The target was transcription antitermination protein NusB.

Target sequence: MTTENNKPPVKTANQRGAARLAAVQALYQMDIGGTGVLEVVAEYETHRLGQEIDGETYLKADASWFRSIVAGVVRDQTKIDPLIRQALQDDWSLARVDSTVRAILRAGTFELLERKDVPIAVIVTEYVEIAHAFFQEDEPKLVNAVLDRIAKQVRVPAVK

Starting binder sequence: MEFFDFEGLTEEEFQEELRFALSFFRNVAYTSDDPEAYRAARRIFIHYFKYYTKFLEEEKRRRQ

The predicted pose of the binder on its target:
Amino acid sequence: MTTENNKPPVKTANQRGAARLAAVQALYQMDIGGTGVLEVVAEYETHRLGQEIDGETYLKADASWFRSIVAGVVRDQTKIDPLIRQALQDDWSLARVDSTVRAILRAGTFELLERKDVPIAVIVTEYVEIAHAFFQEDEPKLVNAVLDRIAKQVRVPAVK
Amino acid sequence: MEFFDFEGLTEEEFQEELRFALSFFRNVAYTSDDPEAYRAARRIFIHYFKYYTKFLEEEKRRRQ
Repeated sequence: MTTENNKPPVKTANQRGAARLAAVQALYQMDIGGTGVLEVVAEYETHRLGQEIDGETYLKADASWFRSIVAGVVRDQTKIDPLIRQALQDDWSLARVDSTVRAILRAGTFELLERKDVPIAVIVTEYVEIAHAFFQEDEPKLVNAVLDRIAKQVRVPAVK
Repeated sequence: MEFFDFEGLTEEEFQEELRFALSFFRNVAYTSDDPEAYRAARRIFIHYFKYYTKFLEEEKRRRQ
């Protein structure tokens, strides 16, 4: 037994990871399945865990993280999609990439834009790991390259 | 692991299975510090998500 000993910080990391993956699935469902943003958010917020969990606070935090990503992508899509198109280089079209890859890129780009409190390396690593779960070929490398390029564009240090 | 046979499900029934897998994953993320439990629950949810992508792709192909 090492450090901190406190379970909420560890569970917070797991909860954020679950919220990220859930957001990728929701964005995919909205993109391909046609479900509206209000419906997917309502389903997540009302479809509670199978049993009641002690500590209502982090149930609210989980829902807040999910909603932030999904609603934020929808709200900011006119900024997000152009950033992805630019980072995909001339040989790629956002419409032609795999729909799951597109959802991953949209969620990751949102976090790079709006979650300045989260380090770049954490965001890129989390979404690349999601891509690894789905793809065995070049897709995780594409996700890594695209998100790295976007981070360099949008996460300019305060030197500006 | 052998999972539920998805043949014959409506889209709504499939979405319910996906929601169940997500709810289980969220519960593990909330209640367990065991990284193996977290990864196993995550893998189950991803398995269901992959089948959902295949289901929707088949639905779109048949409608065209």

Nothing was tested at the bench, and all structures and effects on binding described here are model predictions.

In the first trial, I46A was applied to the starting design, which served as the baseline, and predicted binding was greatly reduced. Ile46, in the binder's second helix, had packed against target Leu21, Ala133 and Phe134. The variant could not be placed with confidence, so its contacts were unknown. A methyl group was probably too small to fill this hydrophobic patch.

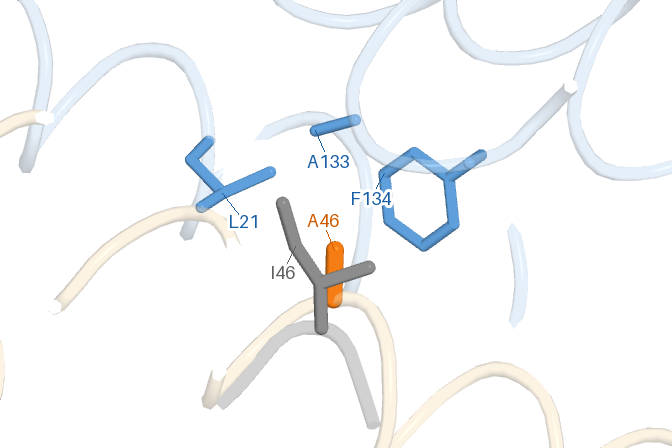
Close-up of I46A with target Leu21, Ala133 and Phe134, showing the old side chain in gray, the new one in orange and target residues in blue. Each close-up shows one of several predicted models, with close polar atoms joined by dashes; some don't hold up in repeat predictions, and the text doesn't count them.

With F49L introduced, the computed affinity for the target fell steeply. Binder Phe49, one helical turn further along, had lain against target Val24, Gln25, Tyr28 and Phe134. No reliable binding mode emerged for the variant. Leucine preserved the hydrophobicity but lacked the broad, flat ring, which may have been needed to meet the target's aromatic side chains.

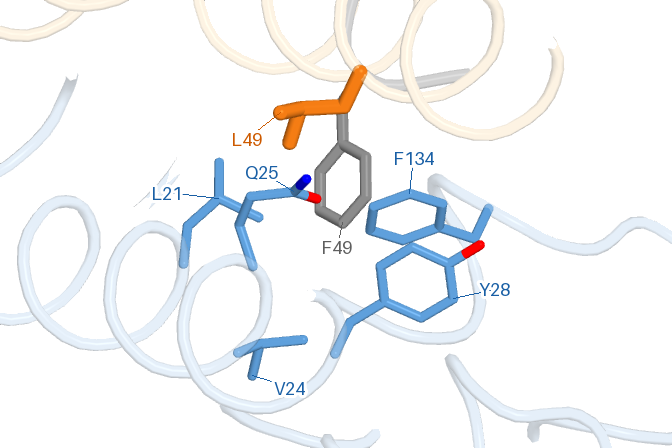
Close-up of F49L with target Leu21, Val24, Gln25, Tyr28 and Phe134.

The modelled interaction of the F45L variant was far weaker than that of the baseline. Phe45, also in the binder's second helix, had rested on target Leu21 and Gln25, and the position of the variant on the target was uncertain. The smaller side chain presumably covered this surface less well.

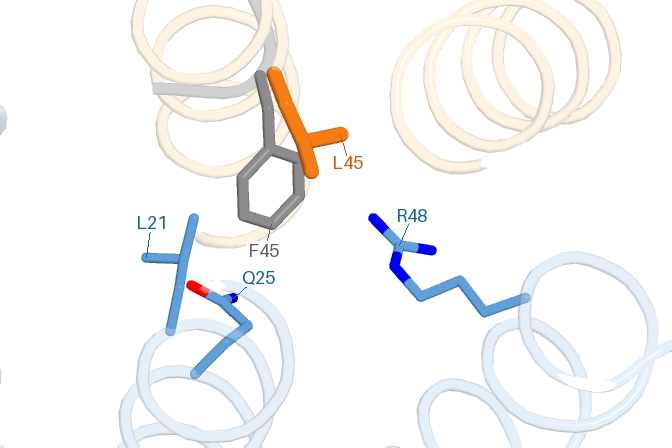
Close-up of F45L with target Leu21, Gln25 and Arg48.

The predicted outcome of Y38V for engagement of the target was a large loss. Binder Tyr38, early in the second helix, had packed against target Asn14, and its replacement left no trustworthy model of the complex. Valine is short and branched at the beta carbon, so it may have both fallen short of Asn14 and suited the helix poorly.

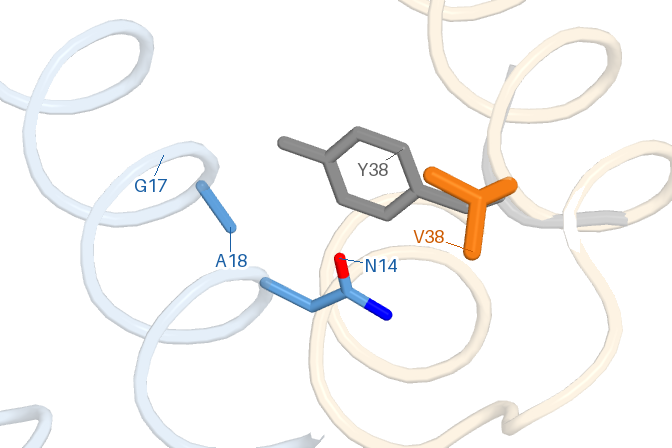
Close-up of Y38V, with the variant overlaid on the earlier design's pose, showing target Asn14, Gly17 and Ala18.

Compared with the baseline, the binder carrying L22A+F45A showed a loss of predicted affinity. Leu22, in the binder's first helix, had contacted target Ala22 and Tyr44, while binder Phe45 had covered target Leu21 and Gln25. The variant's placement was again uncertain. Both changes removed nonpolar surface, but their effects could not be separated, and the contacts did not explain why this pair cost less than F45L alone.

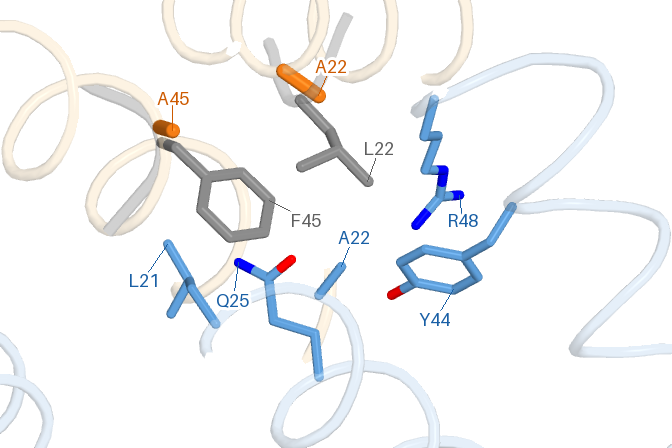
Close-up of L22A+F45A with target Leu21, Ala22, Gln25, Tyr44 and Arg48.

With R42Y+I46L applied, binding was expected to be much weaker. Binder Arg42, in the second helix, had only grazed target Leu21, Glu129, Ile130 and Ala133, beside the patch occupied by binder Ile46. No dependable arrangement of the two proteins was found. A rigid ring at position 42 might have crowded the site, or leucine's different branching might have spoiled the fit at position 46. The starting design remained the baseline.

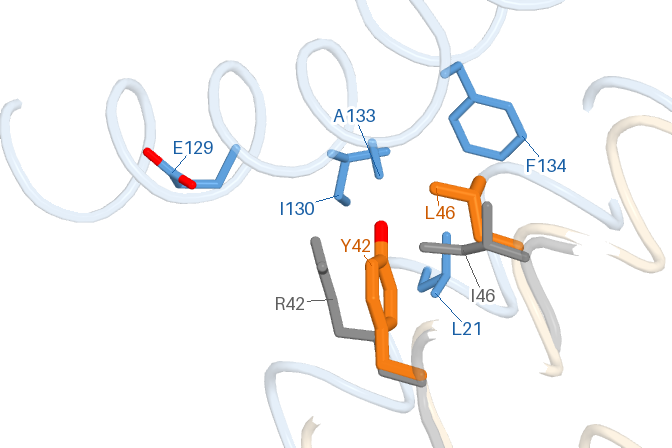
Close-up of R42Y+I46L, with the variant overlaid on the earlier design's pose, showing target Leu21, Glu129, Ile130, Ala133 and Phe134.

When S23A+Y30M was introduced in the first helix, the predicted affinity rose. Binder Ser23 had only brushed target Arg48 and Leu49, whereas Ala23 packed against Leu49. Binder Tyr30 had contacted target Gln15, Leu49, Ile53, Tyr58, Leu59 and Asp62, with hydrogen bonds to Asp62 and the backbone of Tyr58 and Leu59. Met30 kept only the packing on Gln15 and Leu59, so those hydrogen bonds appeared dispensable. Alanine's helix preference and nonpolar surface, or methionine's flexibility, could have accounted for the gain. Both changes entered the baseline.

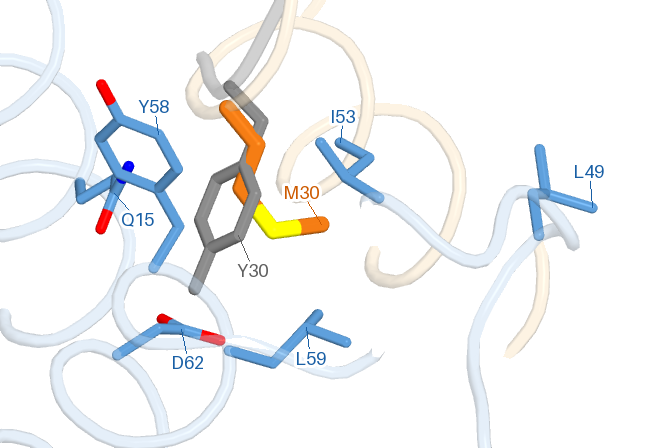
Close-up of Y30M with target Gln15, Leu49, Ile53, Tyr58, Leu59 and Asp62.

The R26Q+K60V variant lost computed binding strength against this baseline. Arg26, in the binder's first helix, had formed a salt bridge with target Asp62 and hydrogen bonds to the Tyr44 side chain and the backbone of Tyr44 and His47. Gln26 still hydrogen-bonded to Tyr44 and packed against it and Arg48, but lost the salt bridge and backbone bonds. Binder Lys60, late in the second helix, had been marginally in touch with target Ile32, and Val60 made no persistent contact. The shorter, neutral residue at position 26 was the likelier cause, although it was not tested alone.

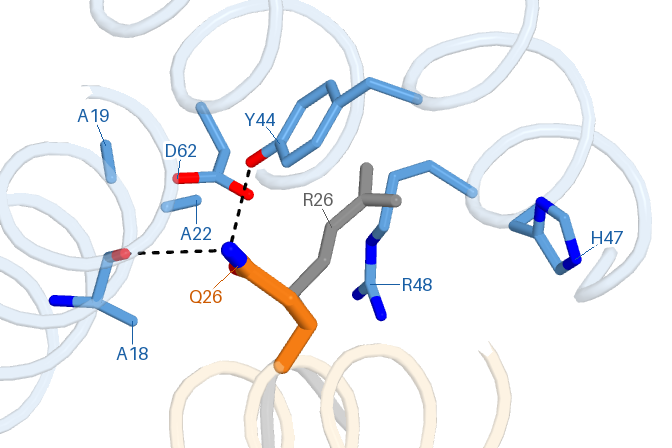
Close-up of R26Q with target Ala18, Ala19, Ala22, Tyr44, His47, Arg48 and Asp62.

For S32T, the modelled outcome was a large loss of engagement. Binder Ser32, in the loop between the helices, had made only glancing contact with target Lys11 and Asn14, and the variant could not be positioned reliably. Such light contact did not explain the result. The added methyl group may have disturbed the turn that oriented the helices.

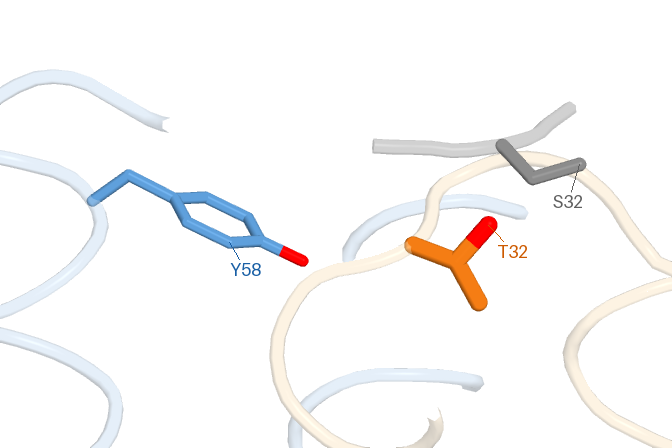
Close-up of S32T with target Tyr58.

Relative to the baseline, the binder carrying F24E showed a gain in predicted affinity. Phe24, in the binder's first helix, had scarcely reached target Leu49, whereas Glu24 packed against it. No salt bridge or hydrogen bond appeared, so the contacts offered only a partial explanation. Replacing a little-used aromatic ring with a soluble, helix-friendly side chain may have suited the edge of the interface. F24E was carried forward.

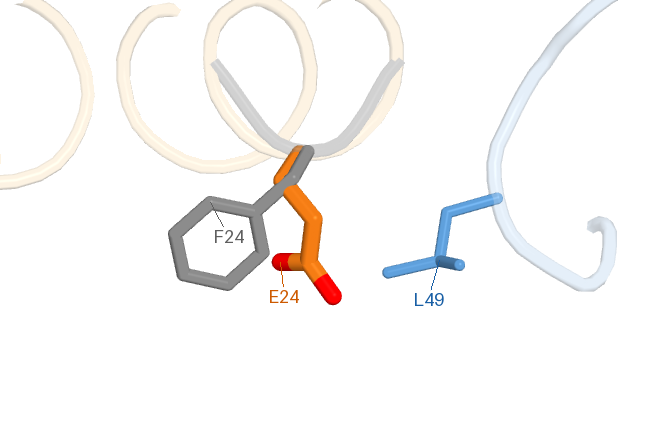
Close-up of F24E with target Leu49.

With L56P applied, predicted binding was reduced. Leu56, in the binder's second helix, had packed against target Tyr28 and Ile32, and Pro56 held no stable contact. Elsewhere, binder Glu57 gained a hydrogen bond to target Ser99 and binder Lys60 settled on target Ile32, while binder Leu18 lost its contact with target Gln25. Proline cannot donate a backbone hydrogen bond, so it probably distorted the helix as well as removing the leucine's packing.

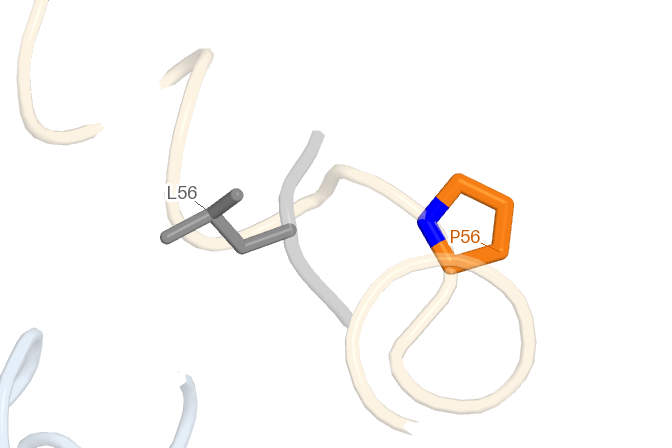
Close-up of L56P, with the old binder overlaid on the new pose and no target residue near enough to be drawn.

On introduction of R26Y, the computed affinity fell sharply. Binder Tyr26 packed against target Ala18, Ala19, Ala22 and Tyr44, but formed neither the arginine's salt bridge to target Asp62 nor its hydrogen bonds to target Tyr44 and His47. Together with the glutamine variant, this suggested that the site needed a long, positively charged hydrogen-bond donor, for which extra packing was no substitute.

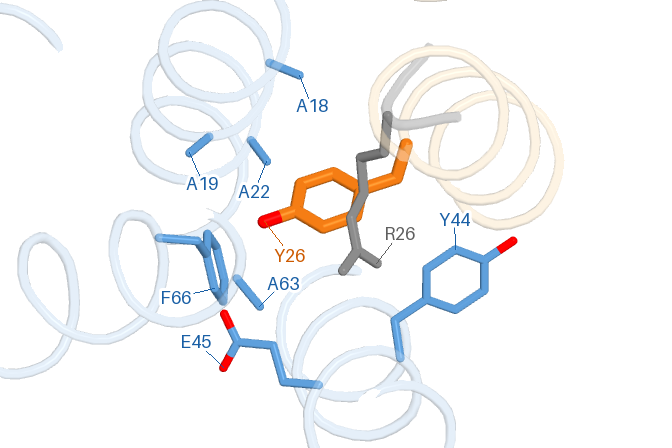
Close-up of R26Y with target Ala18, Ala19, Ala22, Tyr44, Glu45, Ala63 and Phe66.

The interaction predicted for R42K+T53R was weaker than that of the baseline. In the binder's second helix, Lys42 packed on target Leu21, where Arg42 had lightly touched Leu21, Glu129 and Ile130. Binder Thr53 had packed on target Tyr28. Arg53 kept that contact, reached target Phe134, and added a salt bridge to Asp98 and a hydrogen bond to Thr100. However, binder Met30 lost target Leu59, and binder Tyr52 and Leu56 both lost target Tyr28. These losses may have outweighed the new bonds, and neither change was retained.

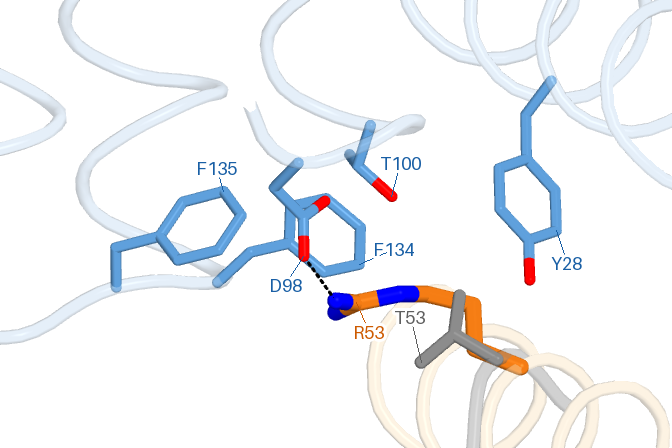
Close-up of T53R with target Tyr28, Asp98, Thr100, Phe134 and Phe135.

The expected outcome of F20D+T53R for engagement of the target was an improvement. In the binder's first helix, Phe20 had packed on target Leu49, whereas Asp20 hydrogen-bonded to target His47. Binder Arg53 made the same contacts as in the preceding trial and added a hydrogen bond involving the backbone with target Tyr28. A potentially repulsive approach of binder Glu57 to target Asp98 also disappeared. Arginine seemed well matched to this acidic and aromatic patch, but the opposite results of its two pairings showed that the accompanying change mattered, and T53R could not be credited alone. Both changes joined the baseline.

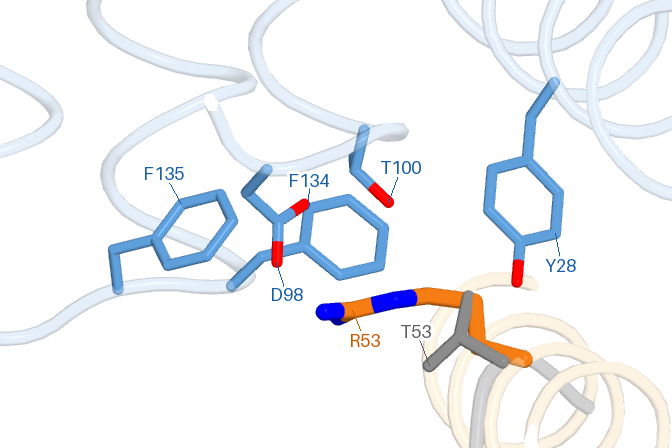
Close-up of T53R with target Tyr28, Asp98, Thr100, Phe134 and Phe135.

Against the updated baseline, the binder carrying A37L+R43D showed a loss of modelled affinity. Both positions lay in the binder's second helix, and neither made lasting contact with the target before or after the change. The interface contacts therefore gave no explanation. Aspartate's low helix propensity or the charge reversal might have acted indirectly.

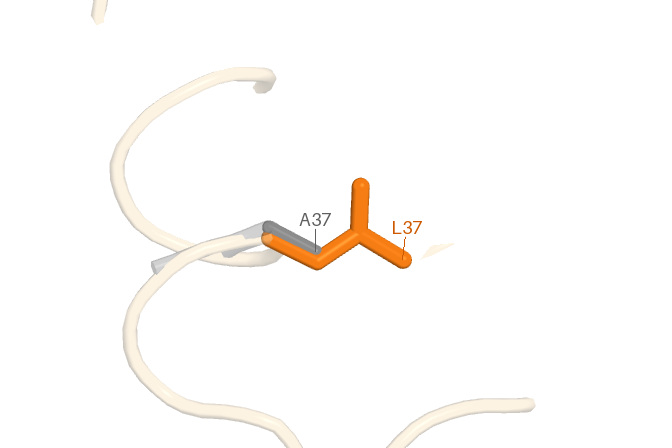
Close-up of A37L, with no target residue near enough to be drawn.

With V28I+E36D applied, binding was predicted to be reduced. Binder positions 28 and 36, in the first and second helices respectively, stayed out of regular contact with the target in both designs. The loss was unexplained by the contacts, although even conservative substitutions can alter how a binder's helices form and pack.

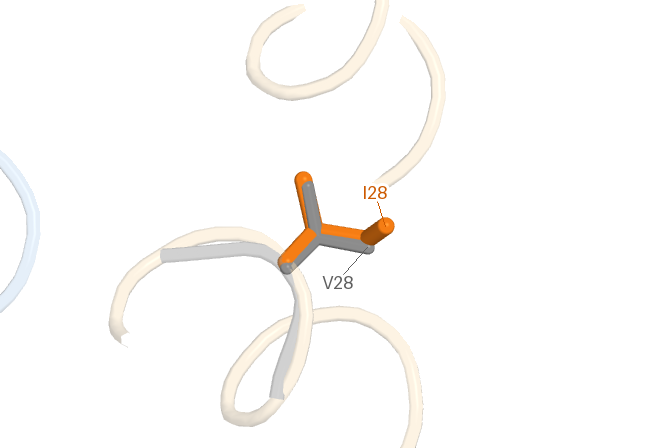
Close-up of V28I, with no target residue near enough to be drawn.

The best design overall carried F20D+S23A+F24E+Y30M+T53R. It was predicted to bind far better than the starting design, and its interface was modelled with confidence.

Final binder sequence: MEFFDFEGLTEEEFQEELRDALAEFRNVAMTSDDPEAYRAARRIFIHYFKYYRKFLEEEKRRRQ

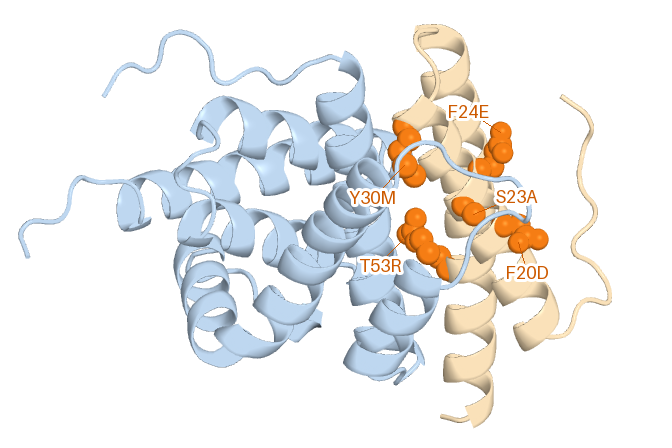
The whole final complex, with the target in pale blue, the binder in pale orange and side chains differing from the start as orange spheres.

Overall, the predictions favored large hydrophobic side chains on the binder's second helix: Phe45, Ile46 and Phe49 over the surface formed by target Leu21, Val24, Gln25, Tyr28, Ala133 and Phe134, flanked by binder Tyr38 at target Asn14 and binder Leu56 at target Ile32. On the first helix, they favored Arg26 for its bonds to target Tyr44, His47 and Asp62. Binder Leu22 and Phe25 supplied neighboring packing, and binder Arg19 paired with target Glu43, although none of these three was varied alone.

Around this core, the predictions preferred glutamate to phenylalanine at binder position 24. They also favored, with support only from paired changes, binder Ala23 near target Leu49 with Met30 against target Ile53, Tyr58 and Leu59, and binder Asp20 at target His47 with Arg53 at target Asp98 and Thr100. They argued against shrinking the core side chains, removing the charge at position 26, placing proline in the second helix or branching the loop residue at position 32, and against assuming that positions outside the interface could be changed freely.